Researcher: How does a binder grip a surface where small hydrophobic patches lie among charged side chains and backbone groups that need hydrogen-bond partners? That is the problem on these strands and loops of a cupin type-2 domain-containing protein from unclassified Candidatus Tectomicrobia.

The target is: MSGEGRPEGGRALAVNLGEMVRFVPGGISSRTVFKDERGQAILFCLAPGEDLLEHTAAHPAAVHILEGSGTFEMEGEVHPAAPGALFHLPARLPHAVRAEPGGKGLVFLLTMFFLPK

The starting nanobody is: QVQLQESGGGLVQAGGSLRLSCAASGTIFSILVGGWYRQAPGKEREFVATIFSNGRTYYADSVKGRFTISRDNAKNTVYLQMNSLKPEDTAVYYCAVRVRERGKRRLRPYYWGQGTQVTVSS

A model of the two together, with the target as the first chain:
């Protein structure tokens, strides 16, 4: 893929994430916003009642809730996932995200920070 | 297993009040998230209110200022106080909870009640 493995990292980017939001009825959509050797950002859109379970990730991540509502689970606790919420996940921390069953769904940005050598 | 019993629905005049209760029983250790949802005929189920174990609450715009969600942890019960009721609030109201269960590490999806009818007449 043409952008992968660039020695200088990625390219500059300016986007409106709200304009990238697309829901699949009864499902989950995701779209890579950027990716380079230092990290990636993925926009997730969860239809109402859908969940995204993550056993672990090798890299630290941040989850920033943009639209809608739901729950975020980590370390046996359930946290509100509402606009403005931010969750920081050290590497290998199990977590799960669920959109409210009767709401508008849940939109969040997942940014992974690839560990340096 | 966890079972939910909703109560408190009924017929009320516009401007009146009702209090819904949702008692959780069975293998429940604690309620982590409690919520109320409603479905009017011909419409999709919609979010009304949620309350988290840390006491944070969230409301749909259509009910904010009129409805109050609360919880009694000793009774494993979630309440919805509905004031200034309008005909548009007419619906079947469902309680839904996420719980910590005795003897289980994984958190389950929501448990749902069977629903209680609320009818607001003009």
């Amino acid at each position: 893929m043409s952008g992968e493995g660039r020695p200088e990292g990625g390219r500059a980017l300016a986007v409106n994430l709200g304009e990238m939001v697309r829901f699949v009825p009864g499902g989950i959509s995701s779209r890579t916003v950027f990716k380079d050797e230092r990290g990636q950002a993925i926009l997730f859109c969860l239809a109402p009642g859908e969940d995204l379970l993550e056993h672990t990730a090798a890299h630290p991540a941040a989850v920033h809730i943009l639209e809608g509502s739901g729950t975020f689970e980590m370390e046996g606790e359930v946290h509100p996932a509402a606009p403005g919420a931010l969750f920081h996940l050290p590497a290998r921390l199990p977590h799960a995200v669920r959109a409210e069953p009767g709401g508008k769904g849940l939109v969040f940005l997942l940014t992974m920070f690839f560990l340096p050598k | 297993q966890v079972q939910l019993q909703e109560s408190g629905g009924g017929l009320v005049q516009a401007g009146g009040s009702l209090r819904l209760s949702c008692a959780a029983s069975g293998t429940i250790f604690s309620i982590l998230v409690g919520g109320w949802y409603r479905q009017a005929p011909g419409k999709e189920r919609e979010f009304v209110a949620t309350i988290f174990s840390n006491g944070r609450t969230y409301y749909a715009d259509s009910v904010k200022g009129r409805f109050t969600i609360s919880r009694d942890n000793a009774k494993n019960t979630v309440y919805l106080q509905m004031n200034s009721l309008k005909p548009e609030d007419t619906a079947v109201y469902y309680c839904a909870v996420r719980v910590r269960e005795r003897g289980k590490r994984r958190l389950r999806p929501y448990y749902w009640g069977q629903g209680t009818q609320v009818t607001v007449s003009s």

Modeller: Every structure and binding effect here, however believable, is computed rather than measured. Numbering runs sequentially along each chain, with no antibody scheme. The starting design has no reliable bound pose.

Researcher: Does Val33→Thr, in the binder's CDR1, do anything to binding at all?

Modeller: Yes, it is predicted to weaken it. Threonine keeps the branched shape but replaces a methyl with a hydroxyl, which may be costlier to bury. Neither version docks reliably, so contacts cannot confirm that. Val33 stays.

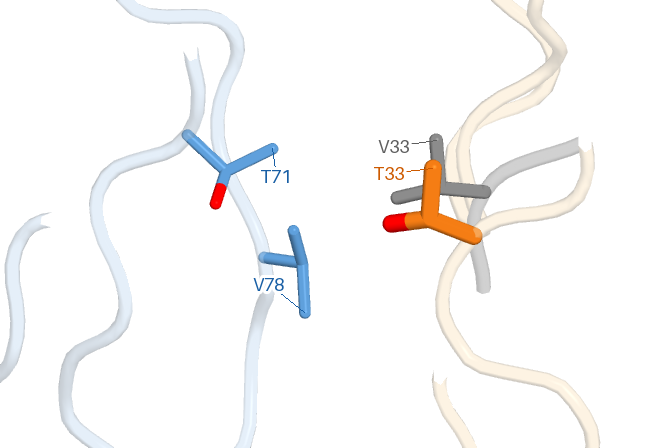
Val33→Thr, with the old side chain gray, the new one orange, and target Thr71 and Val78 blue. The close-ups each come from a single predicted structure, whose polar contacts are dashed; the text goes by what most predictions agree on, which may be fewer bonds.

Researcher: Should Phe52→Ser, in CDR2, be considered a downgrade from the running best?

Modeller: Yes, a predicted downgrade. Serine gives up a broad aromatic surface that could be useful for packing, though again there is no dependable pose to inspect. The starting design remains the running best.

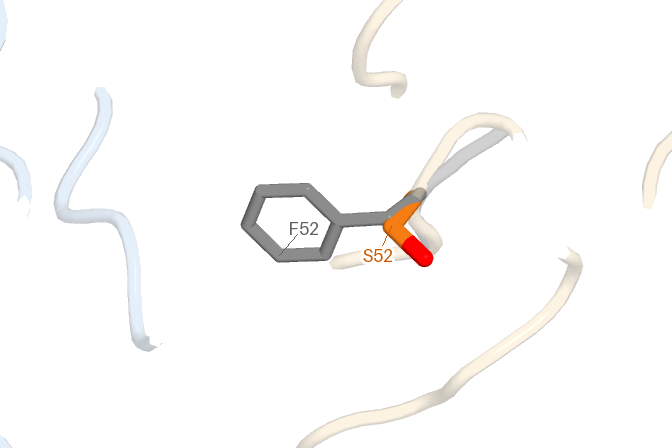
Phe52→Ser, with the old binder laid onto the new pose and no target residue near enough to draw.

Researcher: Does the Arg56→Ser variant, also in CDR2, hold on more tightly?

Modeller: Seemingly yes, its modelled grip tightens. A credible pose emerges, with Ser56 just brushing target Pro80. So slight a contact suggests that the benefit comes from removing arginine's bulk or charge. This variant becomes the running best.

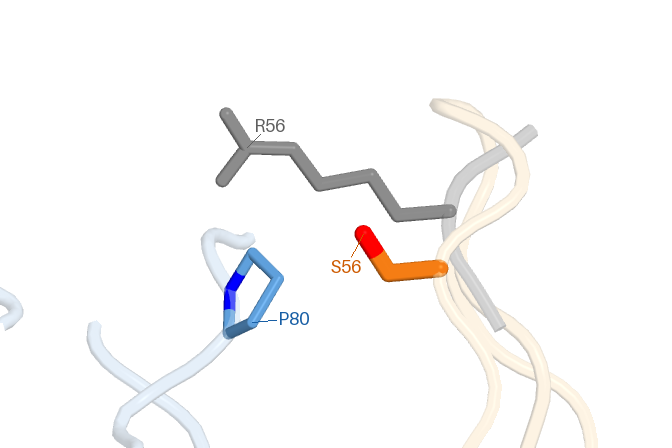
Arg56→Ser beside target Pro80.

Researcher: How would you characterise the impact of Asn54→Pro in CDR2 with Arg100→Leu in CDR3?

Modeller: The predicted bound state is greatly destabilised. Binder Asn54 grazes target Pro80, and binder Arg100 hydrogen-bonds to the target's Gly76 backbone; after mutation the pose is uncertain. Leucine's side chain cannot make that bond, and proline restricts the loop, so either could be responsible. Neither is kept.

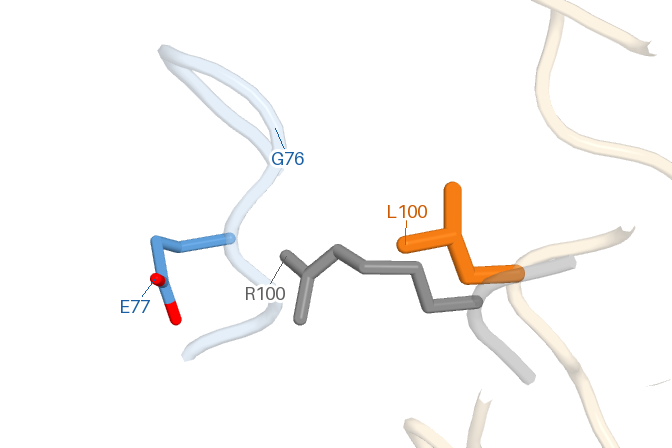
Arg100→Leu with target Gly76 and Glu77.

Researcher: Can you tell me whether Phe52→Leu with Tyr58→Glu improves or worsens binding?

Modeller: It worsens predicted binding sharply. In the running best, Phe52 lies against target Thr71, His79 and Pro80, while Tyr58 covers target Pro80 and Ala82. Without these CDR2 rings, no clear pose remains. Aromatic faces suit proline, which may explain the loss, but the mutations' effects cannot be separated.

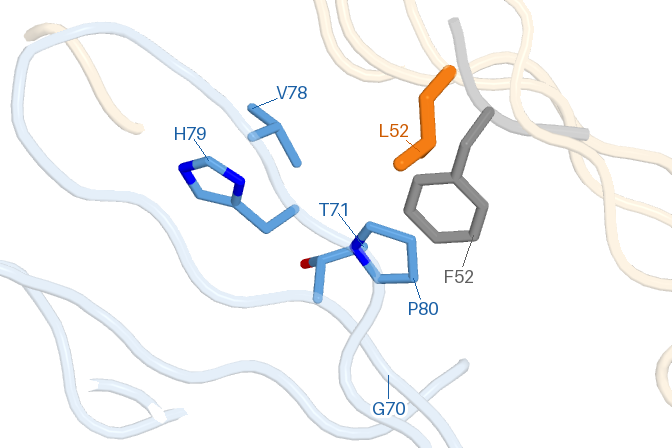
Phe52→Leu among target Thr71, Val78, His79 and Pro80.

Researcher: Is the variant with Thr50→Gly and Leu107→Met a stronger binder?

Modeller: No, it is expected to be much weaker. Beforehand, Thr50 in CDR2 lightly meets target Glu100, and Leu107 in CDR3 rests against target Glu73; afterwards the binder cannot be placed reliably. Both replacements add flexibility, which could make binding costlier, but neither is isolated.

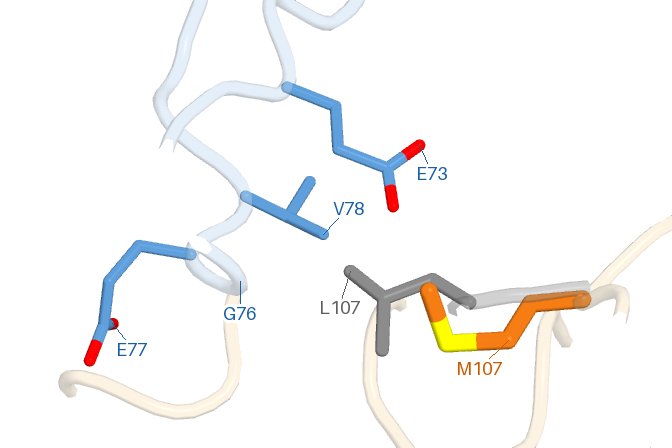
Leu107→Met near target Glu73, Gly76, Glu77 and Val78.

Researcher: Does Tyr58→Glu with Arg98→Lys do anything to binding?

Modeller: Yes, it greatly weakens computed binding. Binder Arg98, in CDR3, forms a salt bridge with target Glu73 while sitting near the like charge of the target's own Arg98. Lysine keeps that charge with less reach, and glutamate removes the ring that covers target Pro80 and Ala82. The pose becomes unclear, and either mutation may contribute.

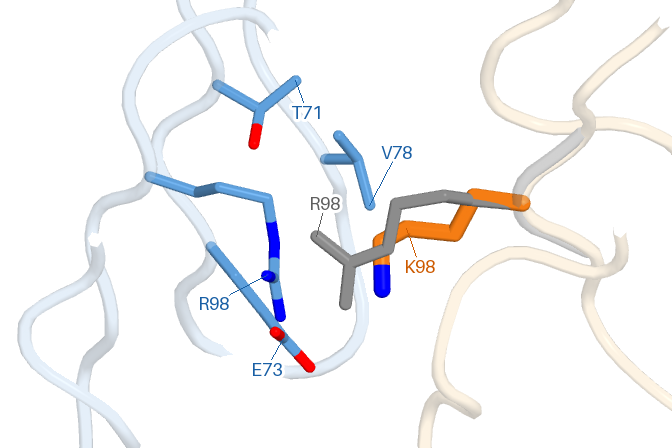
Arg98→Lys, with the variant laid onto the earlier pose, near target Thr71, Glu73, Val78 and Arg98.

Researcher: Is Arg98→Lys a downgrade when paired with Ser56→Gly?

Modeller: Yes, a predicted downgrade, though less severe. With no trustworthy pose, neither the light touch on target Pro80 nor the bridge to target Glu73 can be traced. Both lysine variants lose, which casts suspicion on it without isolating it. The running best still carries only Arg56→Ser.

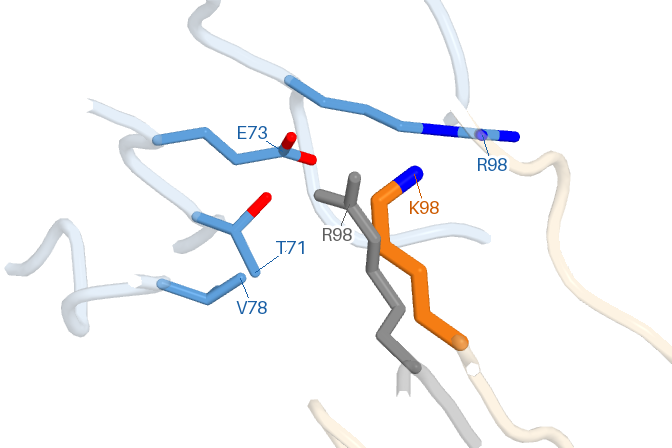
Arg98→Lys with target Thr71, Glu73, Val78 and Arg98.

Researcher: Does the variant with Leu32→Gly and Phe52→Leu hold on more tightly?

Modeller: Seemingly not; its modelled grip loosens greatly. Leu32 in CDR1 normally sits against target Val78, next to the patch under binder Phe52. Removing one side chain and shrinking the other plausibly strips away hydrophobic cover, and the variant has no settled pose.

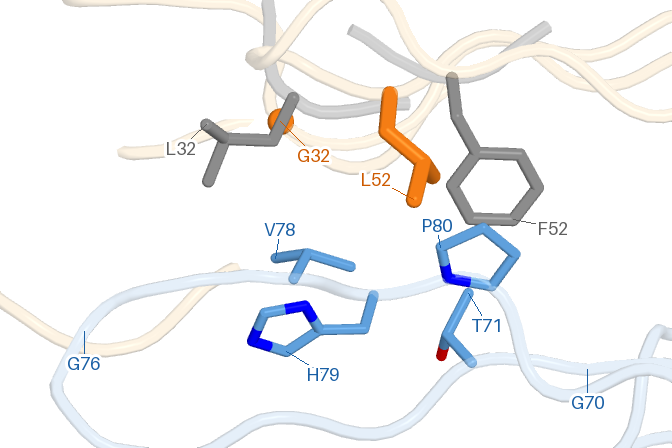
Leu32→Gly and Phe52→Leu around target Thr71, Val78, His79 and Pro80.

Researcher: What does Leu32→Gln alone do to the bound state?

Modeller: The computed bound state is destabilised. Packing against target Val78 gives way to an uncertain pose. Glutamine has roughly leucine's bulk, but its polar amide is a poor partner for valine, so this position appears to need hydrophobic character. Leu32 stays.

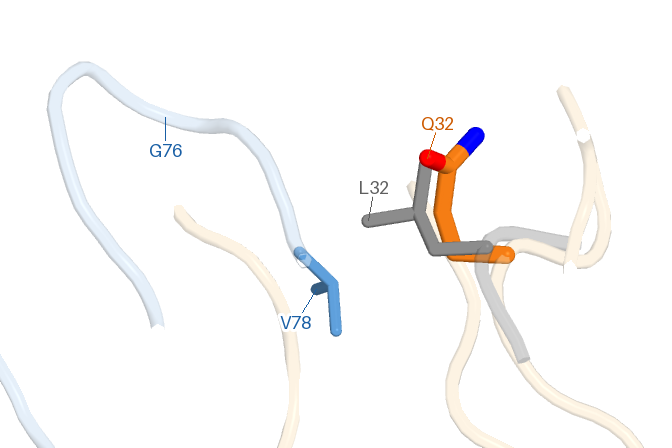
Leu32→Gln beside target Gly76 and Val78.

Researcher: Do Arg105→Gly and Arg106→Ser together improve or worsen binding?

Modeller: They improve predicted binding greatly. Neither CDR3 arginine has a persistent target contact; Gly105 has none either, and Ser106 only skims target Glu73. The gain in contacts comes at binder Arg108, which now makes backbone hydrogen bonds with target Glu73 and Arg98 and nestles against that glutamate. Smaller, uncharged residues may let the loop settle along the strands. Both mutations join the running best, with shared credit.

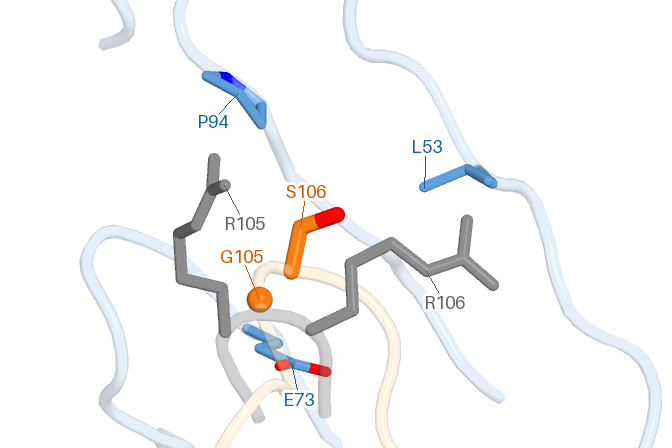
Arg105→Gly and Arg106→Ser, with the old binder laid onto the new pose, near target Leu53, Glu73 and Pro94.

Researcher: On that background, is the Leu32→Gln variant a stronger binder?

Modeller: No, it is predicted to be far weaker. Leucine still meets target Val78 in the running best, and with glutamine the pose again becomes unreliable. The added CDR3 contacts apparently cannot make up for this hydrophobic pairing.

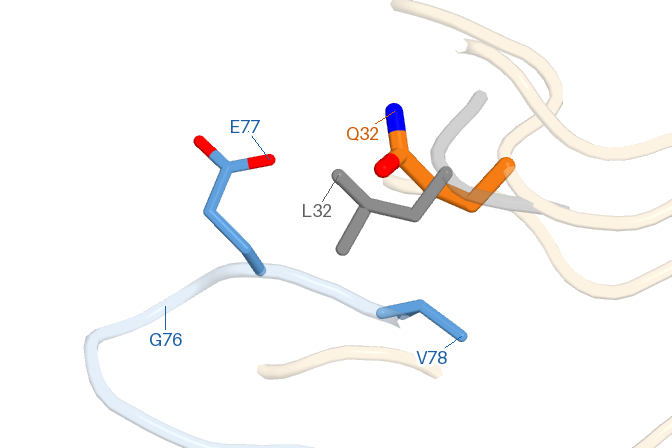
Leu32→Gln with target Gly76, Glu77 and Val78.

Researcher: Do the CDR3 mutations Arg98→Ile and Lys104→Arg do anything to binding?

Modeller: Yes, they strengthen it in the prediction. Binder Arg98 gives up a hydrogen bond to target Thr71, its salt bridge with Glu73 and its packing against target Arg98. Isoleucine only brushes target Thr71, Val78 and Arg98, but it ends the close approach of positive charges, which may outweigh those losses. Binder Tyr58 also gains packing against target Ala82, and binder Leu107 against target Asp51. Binder position 104 has no lasting contact either way, although its contribution cannot be excluded. Both mutations are carried forward.

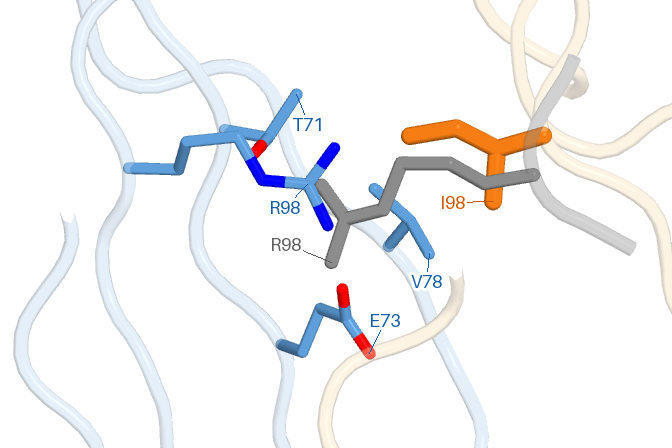
Arg98→Ile among target Thr71, Glu73, Val78 and Arg98.

Researcher: Should Ser56→Arg with Ile98→Val count as a downgrade?

Modeller: Yes, a computed downgrade. Arg56 lies more fully against target Pro80 than serine does, but the shorter Val98 no longer reaches target Thr71, and binder Asp61 loses its salt bridge with target Lys104. This fits the earlier preference for serine at 56, though valine may share the blame. The running best is unchanged.

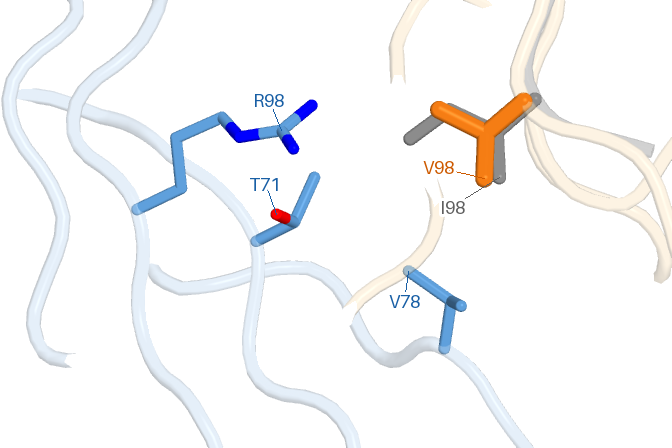
Ile98→Val with target Thr71, Val78 and Arg98.

Researcher: Does the Tyr110→Asn variant, in CDR3, hold on more tightly?

Modeller: Seemingly not; its predicted grip is far looser. Tyrosine presses against target Arg98 and Pro101, whereas asparagine scarcely reaches them. A broad ring suits both arginine's flat end and proline's nonpolar surface, and a short amide probably cannot replace it.

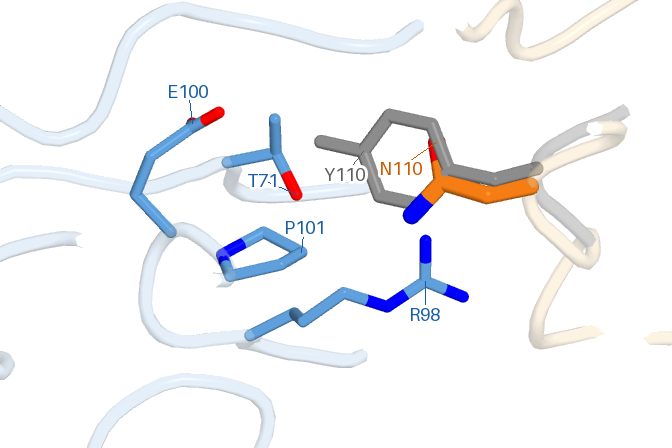
Tyr110→Asn near target Thr71, Arg98, Glu100 and Pro101.

Researcher: How would you characterise the impact of Leu32→Tyr with Phe52→Tyr?

Modeller: The modelled bound state is strongly destabilised. Tyr32 hydrogen-bonds to the target's Gly76 backbone and lies against Glu77 and Val78. Tyr52 bonds to the target's Gly70 backbone and keeps Thr71, His79 and Pro80, but loses phenylalanine's contact with Val78. Meanwhile, binder Arg100 loses its own bond to Gly76. The new bonds may not repay those losses and the cost of taking hydroxyls out of water. Neither mutation is isolated or kept.

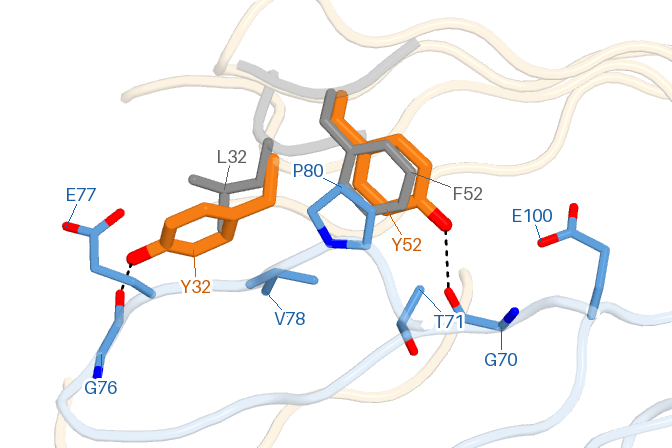
Leu32→Tyr and Phe52→Tyr with target Gly70, Gly76, Glu77, Val78 and Pro80.

Researcher: Does Tyr110→Leu improve or worsen binding?

Modeller: It worsens expected binding greatly. Tyrosine's packing against target Arg98 and Pro101 gives way to an unresolved pose. Since both asparagine and leucine fare badly, the position seems to need the ring's shape or reach, beyond simple hydrophobicity.

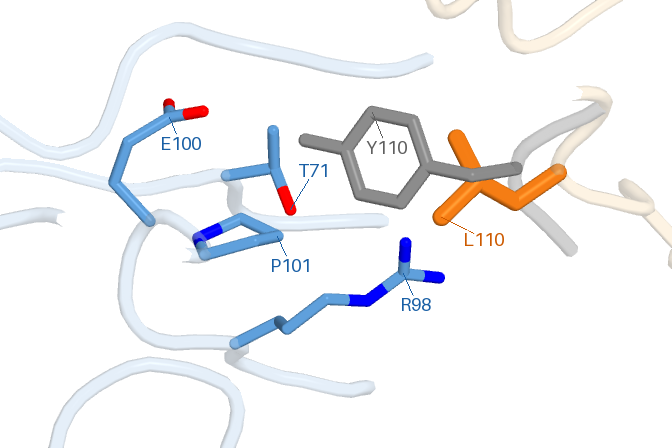
Tyr110→Leu, with the variant laid onto the earlier pose, near target Thr71, Arg98, Glu100 and Pro101.

Researcher: Which design is best overall?

Modeller: The one carrying Arg56→Ser, Arg98→Ile, Lys104→Arg, Arg105→Gly and Arg106→Ser. It is predicted to bind far better than the start, with a confidently modelled interface.

Its sequence is: QVQLQESGGGLVQAGGSLRLSCAASGTIFSILVGGWYRQAPGKEREFVATIFSNGSTYYADSVKGRFTISRDNAKNTVYLQMNSLKPEDTAVYYCAVIVRERGRGSLRPYYWGQGTQVTVSS

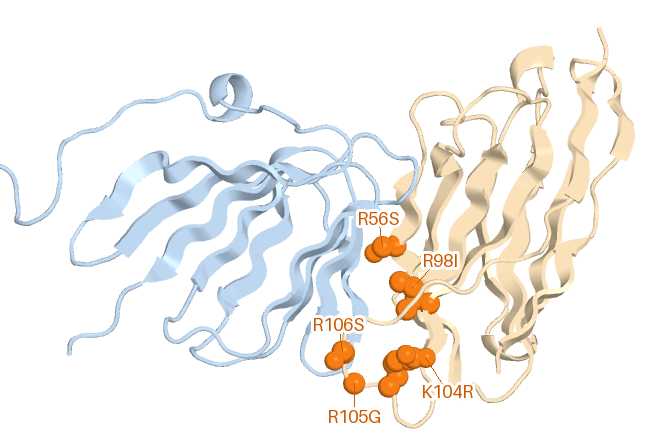
The whole final complex, with the target pale blue, the binder pale orange and side chains that differ from the start as orange spheres.

Researcher: So what does this target want from a binder?

Modeller: The predictions favor hydrophobic and aromatic cover: binder Leu32 and Val33 on target Val78, Phe52 and Tyr58 around target Pro80, and Tyr110 across target Arg98 and Pro101. Binder Leu107 adds packing against target Asp51, Ala96 and Arg98.

Polar contacts complete the modelled interface. Binder Arg100 bonds to the target's Gly76 backbone and pairs with Glu77, while binder Arg108 combines its backbone hydrogen bonds with a salt bridge to target Glu73. The framework takes part too, although no variant probes it: Tyr37, Phe47 and Trp112 meet the target loop from Glu100 to Gly102, and Asp61 pairs with target Lys104.

The predictions also favor small, uncharged residues at binder positions 56, 105 and 106, and isoleucine at 98, though only position 56 is examined alone. They disfavor positive charge beside target Arg98, polar replacements at binder positions 32 and 33, shrinking the rings at 52 and 110, and adding hydrogen bonds at the expense of existing contacts.